A binder at this site on the head-to-tail stopper faces mixed chemistry: aromatic and aliphatic side chains lie along the target's strands, with acidic residues nearby. It has to cover the nonpolar surface without leaving carboxylates or backbone groups buried and unpartnered. Every structure and binding effect described here is a model prediction, not an experimental finding.

Target sequence: MDTLGGQRVAIVWDVPVLDGQGDPILDEYRKPQVTERVVWVDNCLFEVQSTAEDNQGITTTTTEQSWAFLPVIDGHIPAVDGSGVAAPVAVADIRSAHRIRHLGRDHSMVGDAVLEFDLDGREDHVFCICQRRVG

Starting nanobody: EVQLVESGGGVVQPGGSLRLSCAASGSTSSIVIMYWYRQAAGIERELIATIRSSGGTNYVDSVKGRFTISRDNSENTMYLQMNSLRAEDTGLYYCAAQVRRSGIFYRYWGQGTLVTVSS

Predicted structure:
């Protein structure tokens, strides 16, 4: 028997910057300005599963795939913002555009987060497949 | 507490098939993911297949299309169907189970079952 986990990750996504009327502020390229929303989740397991290289001529790309296991309470991932204030994230609001930050590195989600249940039908954890390209 | 017992290993010809079983006992309703690992002589144990309680599966590239992991929750048993076996599949096959309890993850291991692929 091995004891695992006890890790901290962040869930990260972009939110539009809004003016006083609630309208998106545009940058000089006429695109909506965005800022990062970052919330921190304790008691996670983040585990690298594989690394793969893809050689195309002189270019090598390395893909690192990892799995993230996050806590869940009543459909929400318990999390805190940068000030330590409770900021739970509804599992239903997590989209493939969200990122998982671990040890200062961002990992893209492969598909959506999955709410996993135990065999008695109780919520157990949220499962995410993540990847990071290096090179 | 979870106990795991593998069975179904044996000697088989290249191109042949075997079906491995992993019987789980104890606090089995708390198992949320199960694994097959294999270990060839002189090599570190490698993960080859997983199945989550939701039924989602994952495989390493070297076994995709040849191996199928499945789970019978009513019998607390996981299976590995191995087809088109090759000499490189020879090794000791372990099952493992992951349990999350009080915010802590535990991984339990079986003792392994030997698979030999030889002509």
């Amino acid at each position: 028997m091995d004891t695992l986990g006890g890790q901290r990750v962040a869930i990260v996504w972009d939110v539009p910057v809004l003016d006083g009327q609630g309208d998106p502020i545009l940058d000089e390229y006429r695109k909506p300005q965005v800022t990062e929303r970052v919330v921190w989740v304790d008691n996670c397991l983040f585990e690298v599963q594989s690394t793969a290289e893809d050689n195309q001529g002189i270019t090598t790309t390395t893909t690192e795939q990892s799995w993230a296991f996050l806590p869940v309470i009543d459909g929400h991932i318990p999390a805190v913002d940068g000030s330590g204030v409770a900021a739970p994230v509804a599992v239903a609001d997590i989209r493939s555009a969200h990122r998982i930050r671990h040890l200062g590195r961002d990992h893209s989600m492969v598909g959506d987060a999955v709410l996993e249940f135990d065999l008695d039908g109780r919520e157990d954890h949220v499962f995410c497949i993540c990847q990071r390209r290096v090179g | 507490e979870v106990q795991l017992v593998e069975s179904g290993g044996g000697v088989v010809q290249p191109g042949g098939s075997l079906r491995l079983s992993c019987a789980a006992s104890g606090s089995t309703s708390s198992i949320v993911i199960m694994y097959w690992y294999r270990q060839a002589a002189g090599i570190e144990r490698e993960l080859i297949a997983t199945i989550r309680s939701s039924g989602g599966t994952n495989y390493v590239d070297s076994v995709k299309g040849r191996f199928t992991i499945s789970r019978d929750n009513s019998e607390n048993t996981m299976y590995l169907q191995m087809n088109s076996l090759r000499a490189e599949d020879t090794g000791l096959y372990y099952c493992a189970a992951q349990v999350r309890r009080s915010g802590i993850f535990y991984r339990y291991w079986g003792q392994g079952t030997l698979v030999t692929v030889s002509s």

Numbering runs sequentially along each chain and follows no antibody scheme. Each step substitutes binder residues in the baseline, the best design so far, and only an improvement replaces that baseline.

If Arg52 to Met and Arg107 to His are applied to the binder, predicted binding goes down sharply. In the baseline, Arg52 in CDR2 forms a salt bridge with target Glu116 and lies against target Phe127. Arg107 in CDR3 bridges to target Glu47, touches target Leu4 and pairs its backbone with that of target Asp2. The variant cannot be placed reliably, but losing both charge pairs is a plausible cause.

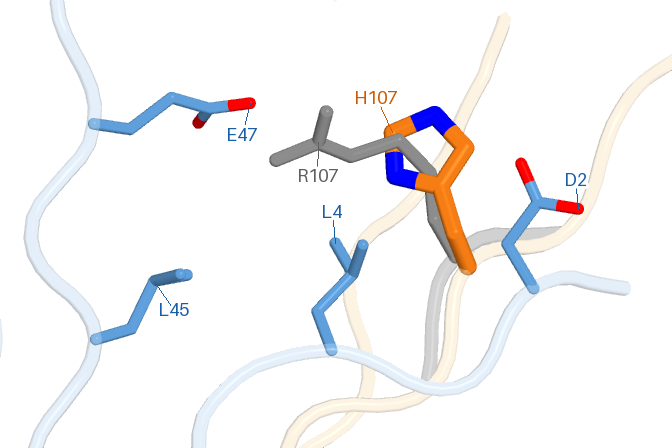
Arg107 to His, overlaid on the earlier pose, with the old side chain gray, the new one orange, and target Asp2, Leu4 and Glu47 blue. Here and below, any dashes link polar atoms that lie close in one sampled model; a bond that most other predictions lack is treated as absent in the text.

The next step tries Tyr106 to Asp; binding drops steeply, per model. This CDR3 tyrosine rests on target Met1, and no dependable pose emerges without it. Aspartate probably gives up that packing while bringing negative charge to an acidic site.

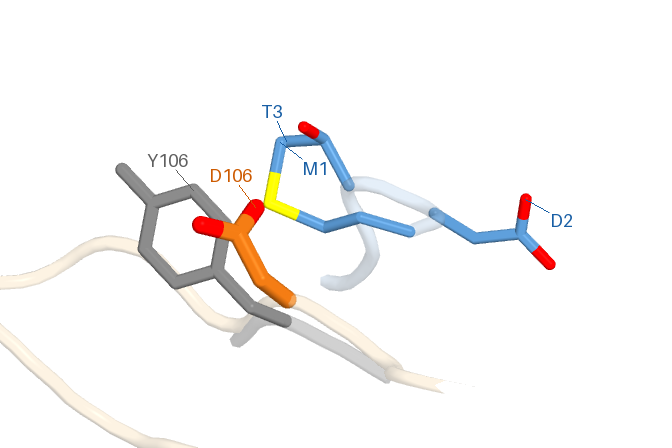
Tyr106 to Asp, overlaid on the earlier pose beside target Met1, Asp2 and Thr3.

Here Arg100 to Lys, Arg107 to Ser and Tyr108 to Leu, all in CDR3, greatly lower predicted binding. In the baseline, Arg100 touches target Pro71 and hydrogen-bonds to the backbone of target Asp124, while Tyr108 covers target Met1. The new contacts are uncertain, though serine cannot reproduce the salt bridge to target Glu47. Any of the three could contribute.

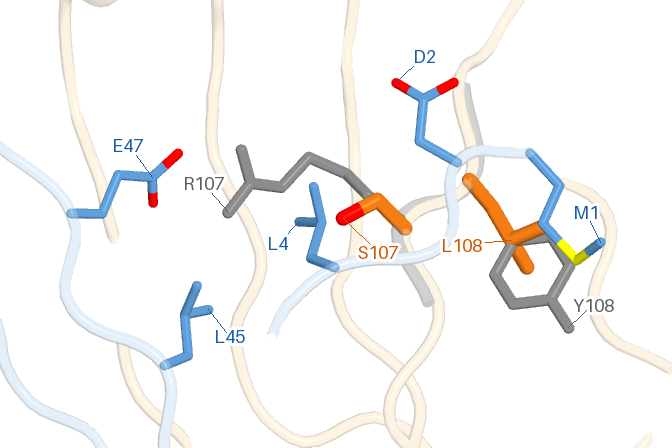
Arg107 to Ser and Tyr108 to Leu, overlaid on the earlier pose near target Met1, Leu4 and Glu47.

Under the variant with Asn58 to Ser, Gln98 to Arg and Phe105 to Trp, interaction with the target is predicted to be disfavoured. Asn58 in CDR2 originally meets target Trp67. In CDR3, Phe105 sits against target Leu4, Leu45 and Phe69, a nonpolar patch that Gln98 only grazes. An arginine may suit that patch poorly, but the pose is unresolved and the three effects cannot be separated.

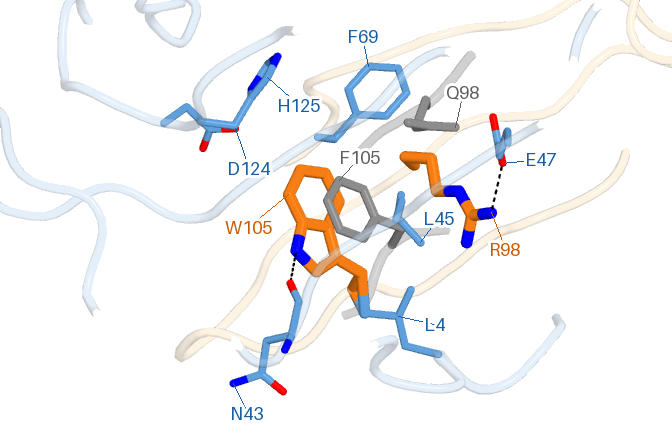
Phe105 to Trp and Gln98 to Arg, with target Leu4, Leu45, Phe69 and His125.

The computed outcome of Arg107 to Tyr for engagement of the target is a large loss. No trustworthy pose results, but this step isolates the position. Tyrosine could in principle keep the backbone bond and offer packing to target Leu4, so the missing charge opposite target Glu47 is the likelier explanation, consistent with the earlier histidine and serine variants.

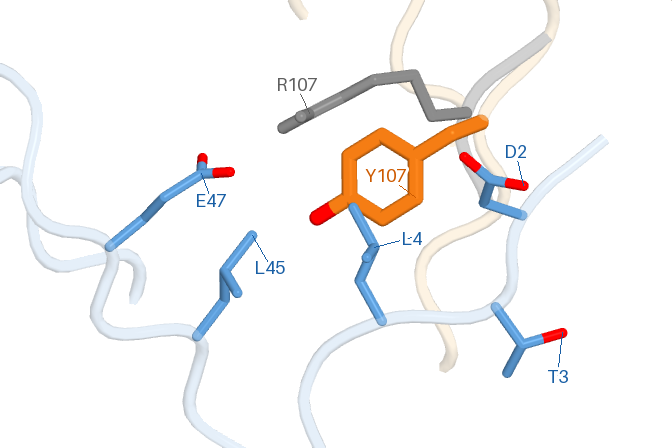
Arg107 to Tyr, overlaid on the earlier pose with target Asp2, Leu4 and Glu47.

What is modeled in this case is Ser53 to Asp with Phe105 to Leu, and it appears to impair binding severely. Ser53 in CDR2 hydrogen-bonds to target Glu116 and the backbone of target Phe117, so an aspartate there may be repelled. Leucine would also offer less surface than Phe105 to the target's nonpolar patch. Without a settled pose, both explanations are tentative.

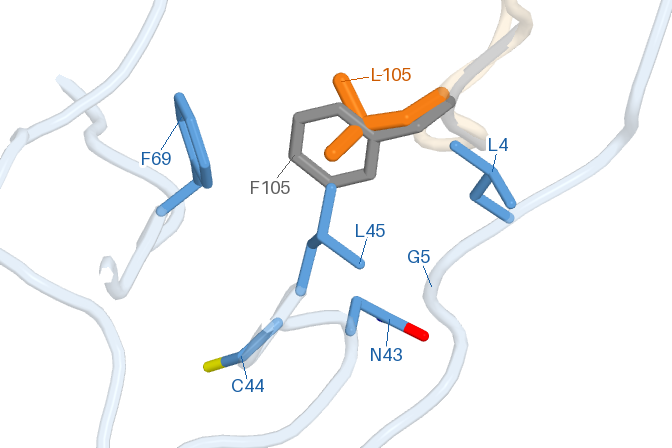
Phe105 to Leu, overlaid on the earlier pose among target Leu4, Leu45 and Phe69.

If Arg52 to Trp and Ile104 to Trp are applied, binding is expected to fall a long way. Ile104 in CDR3 only brushes target Thr3 and Leu4, whereas Arg52 supplies the charge opposite target Glu116. Losing that charge seems the more obvious cost, although the variant's placement is unclear and either bulky ring might fit badly.

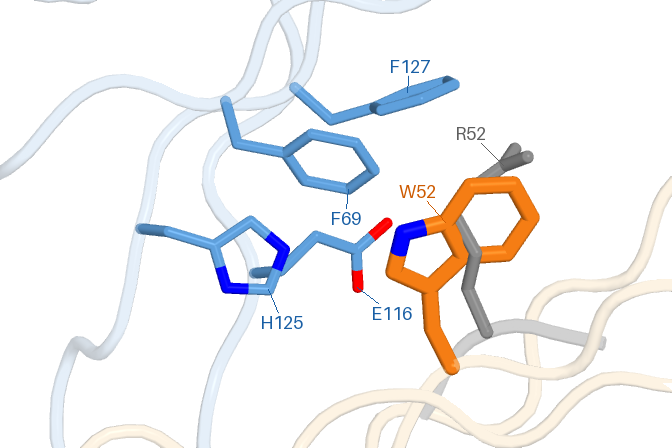
Arg52 to Trp, with target Phe69, Glu116, His125 and Phe127.

Ser29 to Met, Ile31 to Val and Gln98 to Arg are tried together; binding drops, per model. In CDR1, Ser29 pairs its backbone with that of target Leu119 and hydrogen-bonds to target Asp120, while Ile31 skims target Leu119. The new contacts cannot be read reliably. Removing the serine hydroxyl may matter, and Arg98 has now appeared in two losing variants, though never alone.

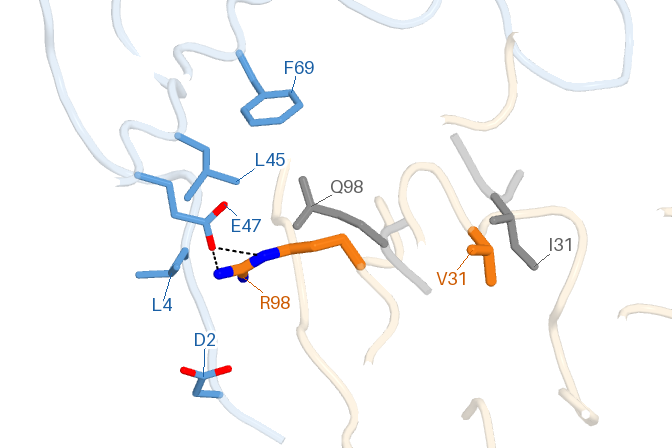
Gln98 to Arg and Ile31 to Val, with target Leu4, Leu45, Glu47 and Phe69.

Here Thr28 to Ile, Asn58 to His and Phe105 to Trp raise predicted binding, and all three enter the baseline. Trp105 keeps the backbone bond to target Leu4 and the packing on the nonpolar patch. It also reaches target His125 and hydrogen-bonds to the backbone of target Asn43, as suits a larger ring with an NH donor. His58 still meets target Trp67, and Ile28 in CDR1 remains marginal against target Leu119. The contacts point toward Trp105, but it is not isolated, and it also belonged to an earlier losing combination.

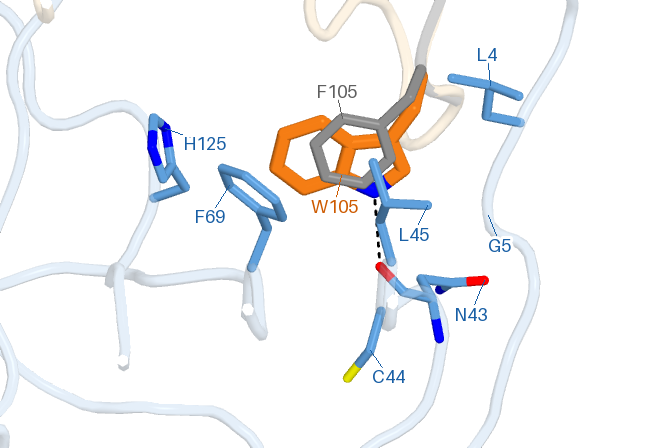
Phe105 to Trp, with target Leu4, Asn43, Leu45, Phe69 and His125.

Under the variant with Ser53 to Tyr and Ser54 to Tyr, the modeled interaction is strongly disfavoured. Position 53 trades its hydrogen bond to the backbone of target Phe117 for packing on target Leu119. Position 54 loses its bond to target Glu116, instead lying against that residue and target Phe117 and bonding to the latter's backbone. The contacts alone do not explain so large a loss; small hydroxyl side chains may simply fit better beside the carboxylate.

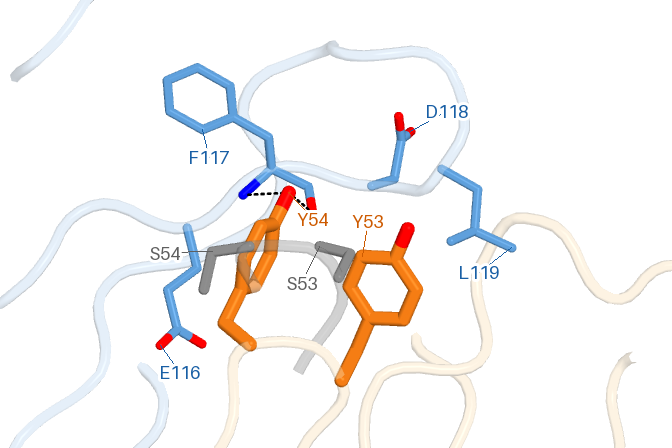
Ser53 to Tyr and Ser54 to Tyr, with target Glu116, Phe117 and Leu119.

The predicted outcome of Arg100 to Phe, Ile104 to His and Tyr106 to Trp is a heavy loss of engagement. The baseline residues bond to the backbone of target Asp124, graze target Thr3 and cover target Met1, respectively. Phenylalanine has no side-chain donor to replace arginine's, which may matter, but no firm pose is available to divide the blame.

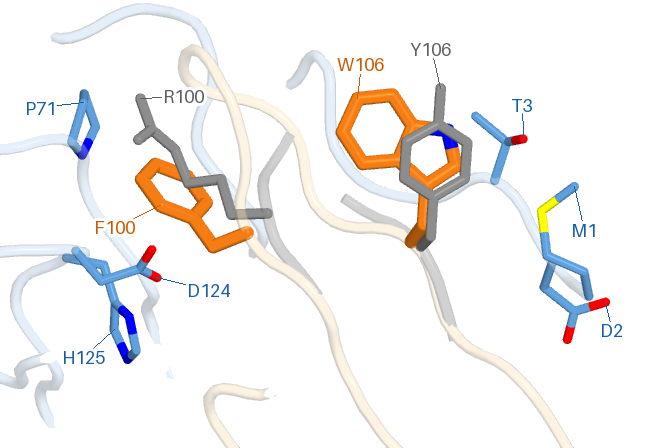
Tyr106 to Trp and Arg100 to Phe, overlaid on the earlier pose with target Met1, Pro71 and Asp124.

What is modeled next is Arg52 to Lys, and it appears to impair binding greatly. Lysine keeps the salt bridge to target Glu116 and the contact with target Phe127, but no longer packs against the glutamate. Elsewhere, binder Ser29 loses its backbone bond to target Leu119, and binder Trp105 its bond to target Asn43. Charge alone therefore seems insufficient: arginine's flat, longer-reaching guanidinium may help seat the whole binder.

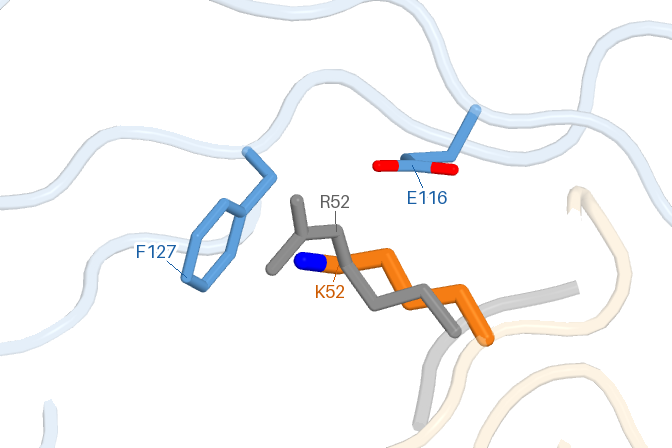
Arg52 to Lys, with target Glu116 and Phe127.

If Val32 to Leu, Arg52 to Leu and Gly103 to Met are applied, computed binding goes far down. Val32 in CDR1 nestles against target Asp118, Asp124 and His125, and Gly103 in CDR3 scarcely reaches target Asn43. The variant has no well-defined pose. Added bulk could hurt at either place, and the result matches every other replacement of Arg52.

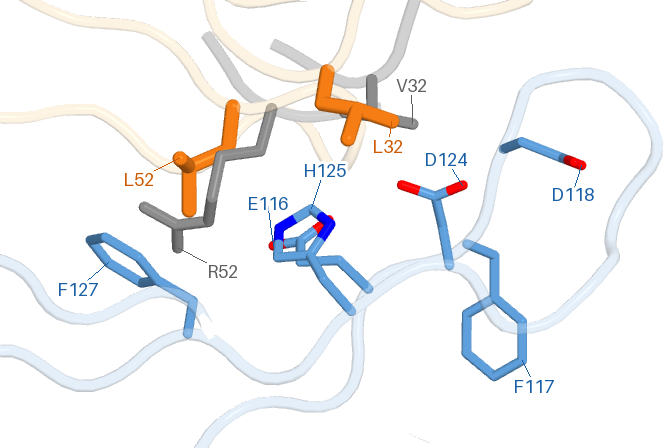
Val32 to Leu and Arg52 to Leu, with target Glu116, Asp118, Asp124, His125 and Phe127.

Tyr108 to Val is tried alone; binding drops sharply, per model. The tyrosine lies against target Met1, and the valine variant cannot be positioned with confidence. Aromatic rings pack well with methionine, so a smaller aliphatic group may fall short, which also fits the earlier variant containing Leu108.

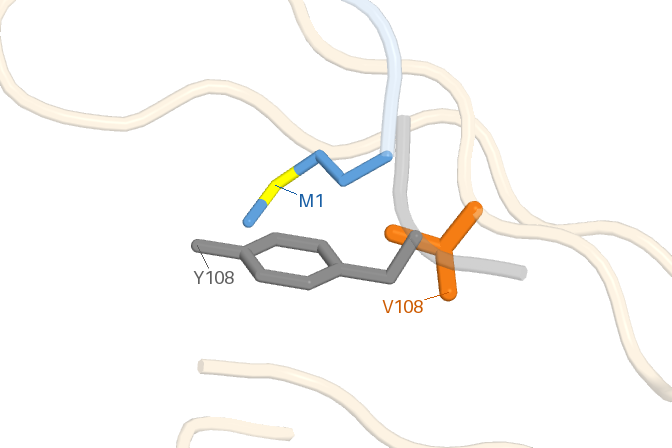
Tyr108 to Val, with target Met1.

Here Thr50 to Met raises predicted binding and joins the baseline. Thr50 in CDR2 touches target Trp67; methionine keeps that contact and extends to target Phe127. The gain belongs to this substitution alone, probably because a long, flexible, nonpolar side chain can settle against both rings.

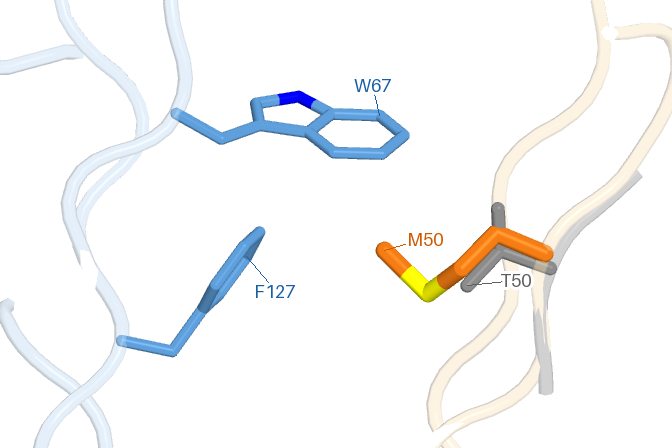
Thr50 to Met, with target Trp67 and Phe127.

Under the variant with His58 to Trp and Gln98 to Leu, interaction is predicted to be favoured, and both substitutions are kept. Trp58 presents a broader ring to the same partner, target Trp67. Leu98 packs against target Leu45 and Phe69, which glutamine hardly reached. A nonpolar preference at position 98 would also fit the losses with arginine, although either substitution could supply this gain.

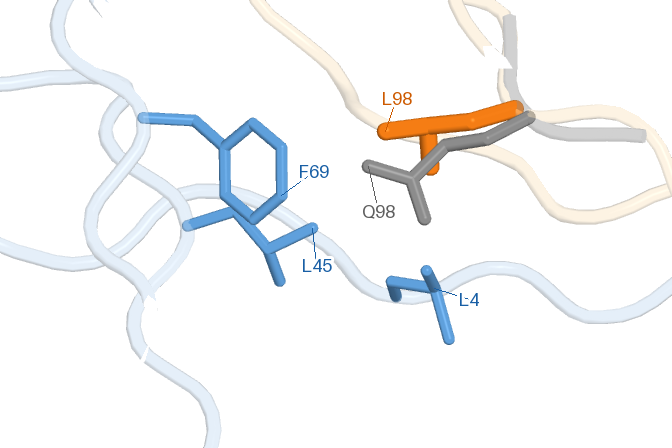
Gln98 to Leu, with target Leu4, Leu45 and Phe69.

The best design carries Thr28 to Ile, Thr50 to Met, Asn58 to Trp, Gln98 to Leu and Phe105 to Trp. It is predicted to bind far better than the starting nanobody, with a confidently modeled interface.

Final sequence: EVQLVESGGGVVQPGGSLRLSCAASGSISSIVIMYWYRQAAGIERELIAMIRSSGGTWYVDSVKGRFTISRDNSENTMYLQMNSLRAEDTGLYYCAALVRRSGIWYRYWGQGTLVTVSS

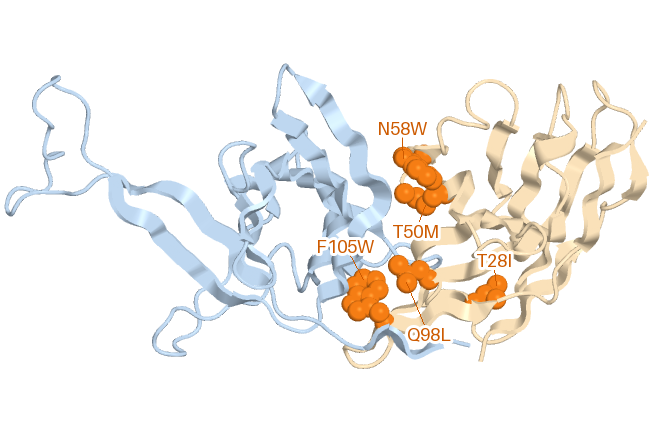
The final complex, with the target pale blue, the binder pale orange and side chains that differ from the start as orange spheres.

The predictions favour a binder that covers the target's nonpolar strand residues generously. Met50 spans target Trp67 and Phe127 and is the one gain shown in isolation. Trp58 on target Trp67, and Leu98 and Trp105 on target Leu45 and Phe69, are supported as parts of improved combinations.

Around that core, the predictions favour keeping arginine at binder positions 52 and 107, opposite target Glu116 and Glu47, and tyrosine at 106 and 108, against target Met1. With less direct evidence, they favour small serines at 53 and 54 beside target Glu116, and Arg100 beside target Asp124. The best design also retains the backbone pairing of CDR3 with the target's N-terminal strand and of Ser29 with target Leu119. The changes to avoid are replacing Arg52, even with lysine, removing the charge at 107 and shrinking the CDR3 aromatics. Acidic groups near the target's carboxylates, bulky rings at 53 and 54, and arginine at 98 also look unfavourable.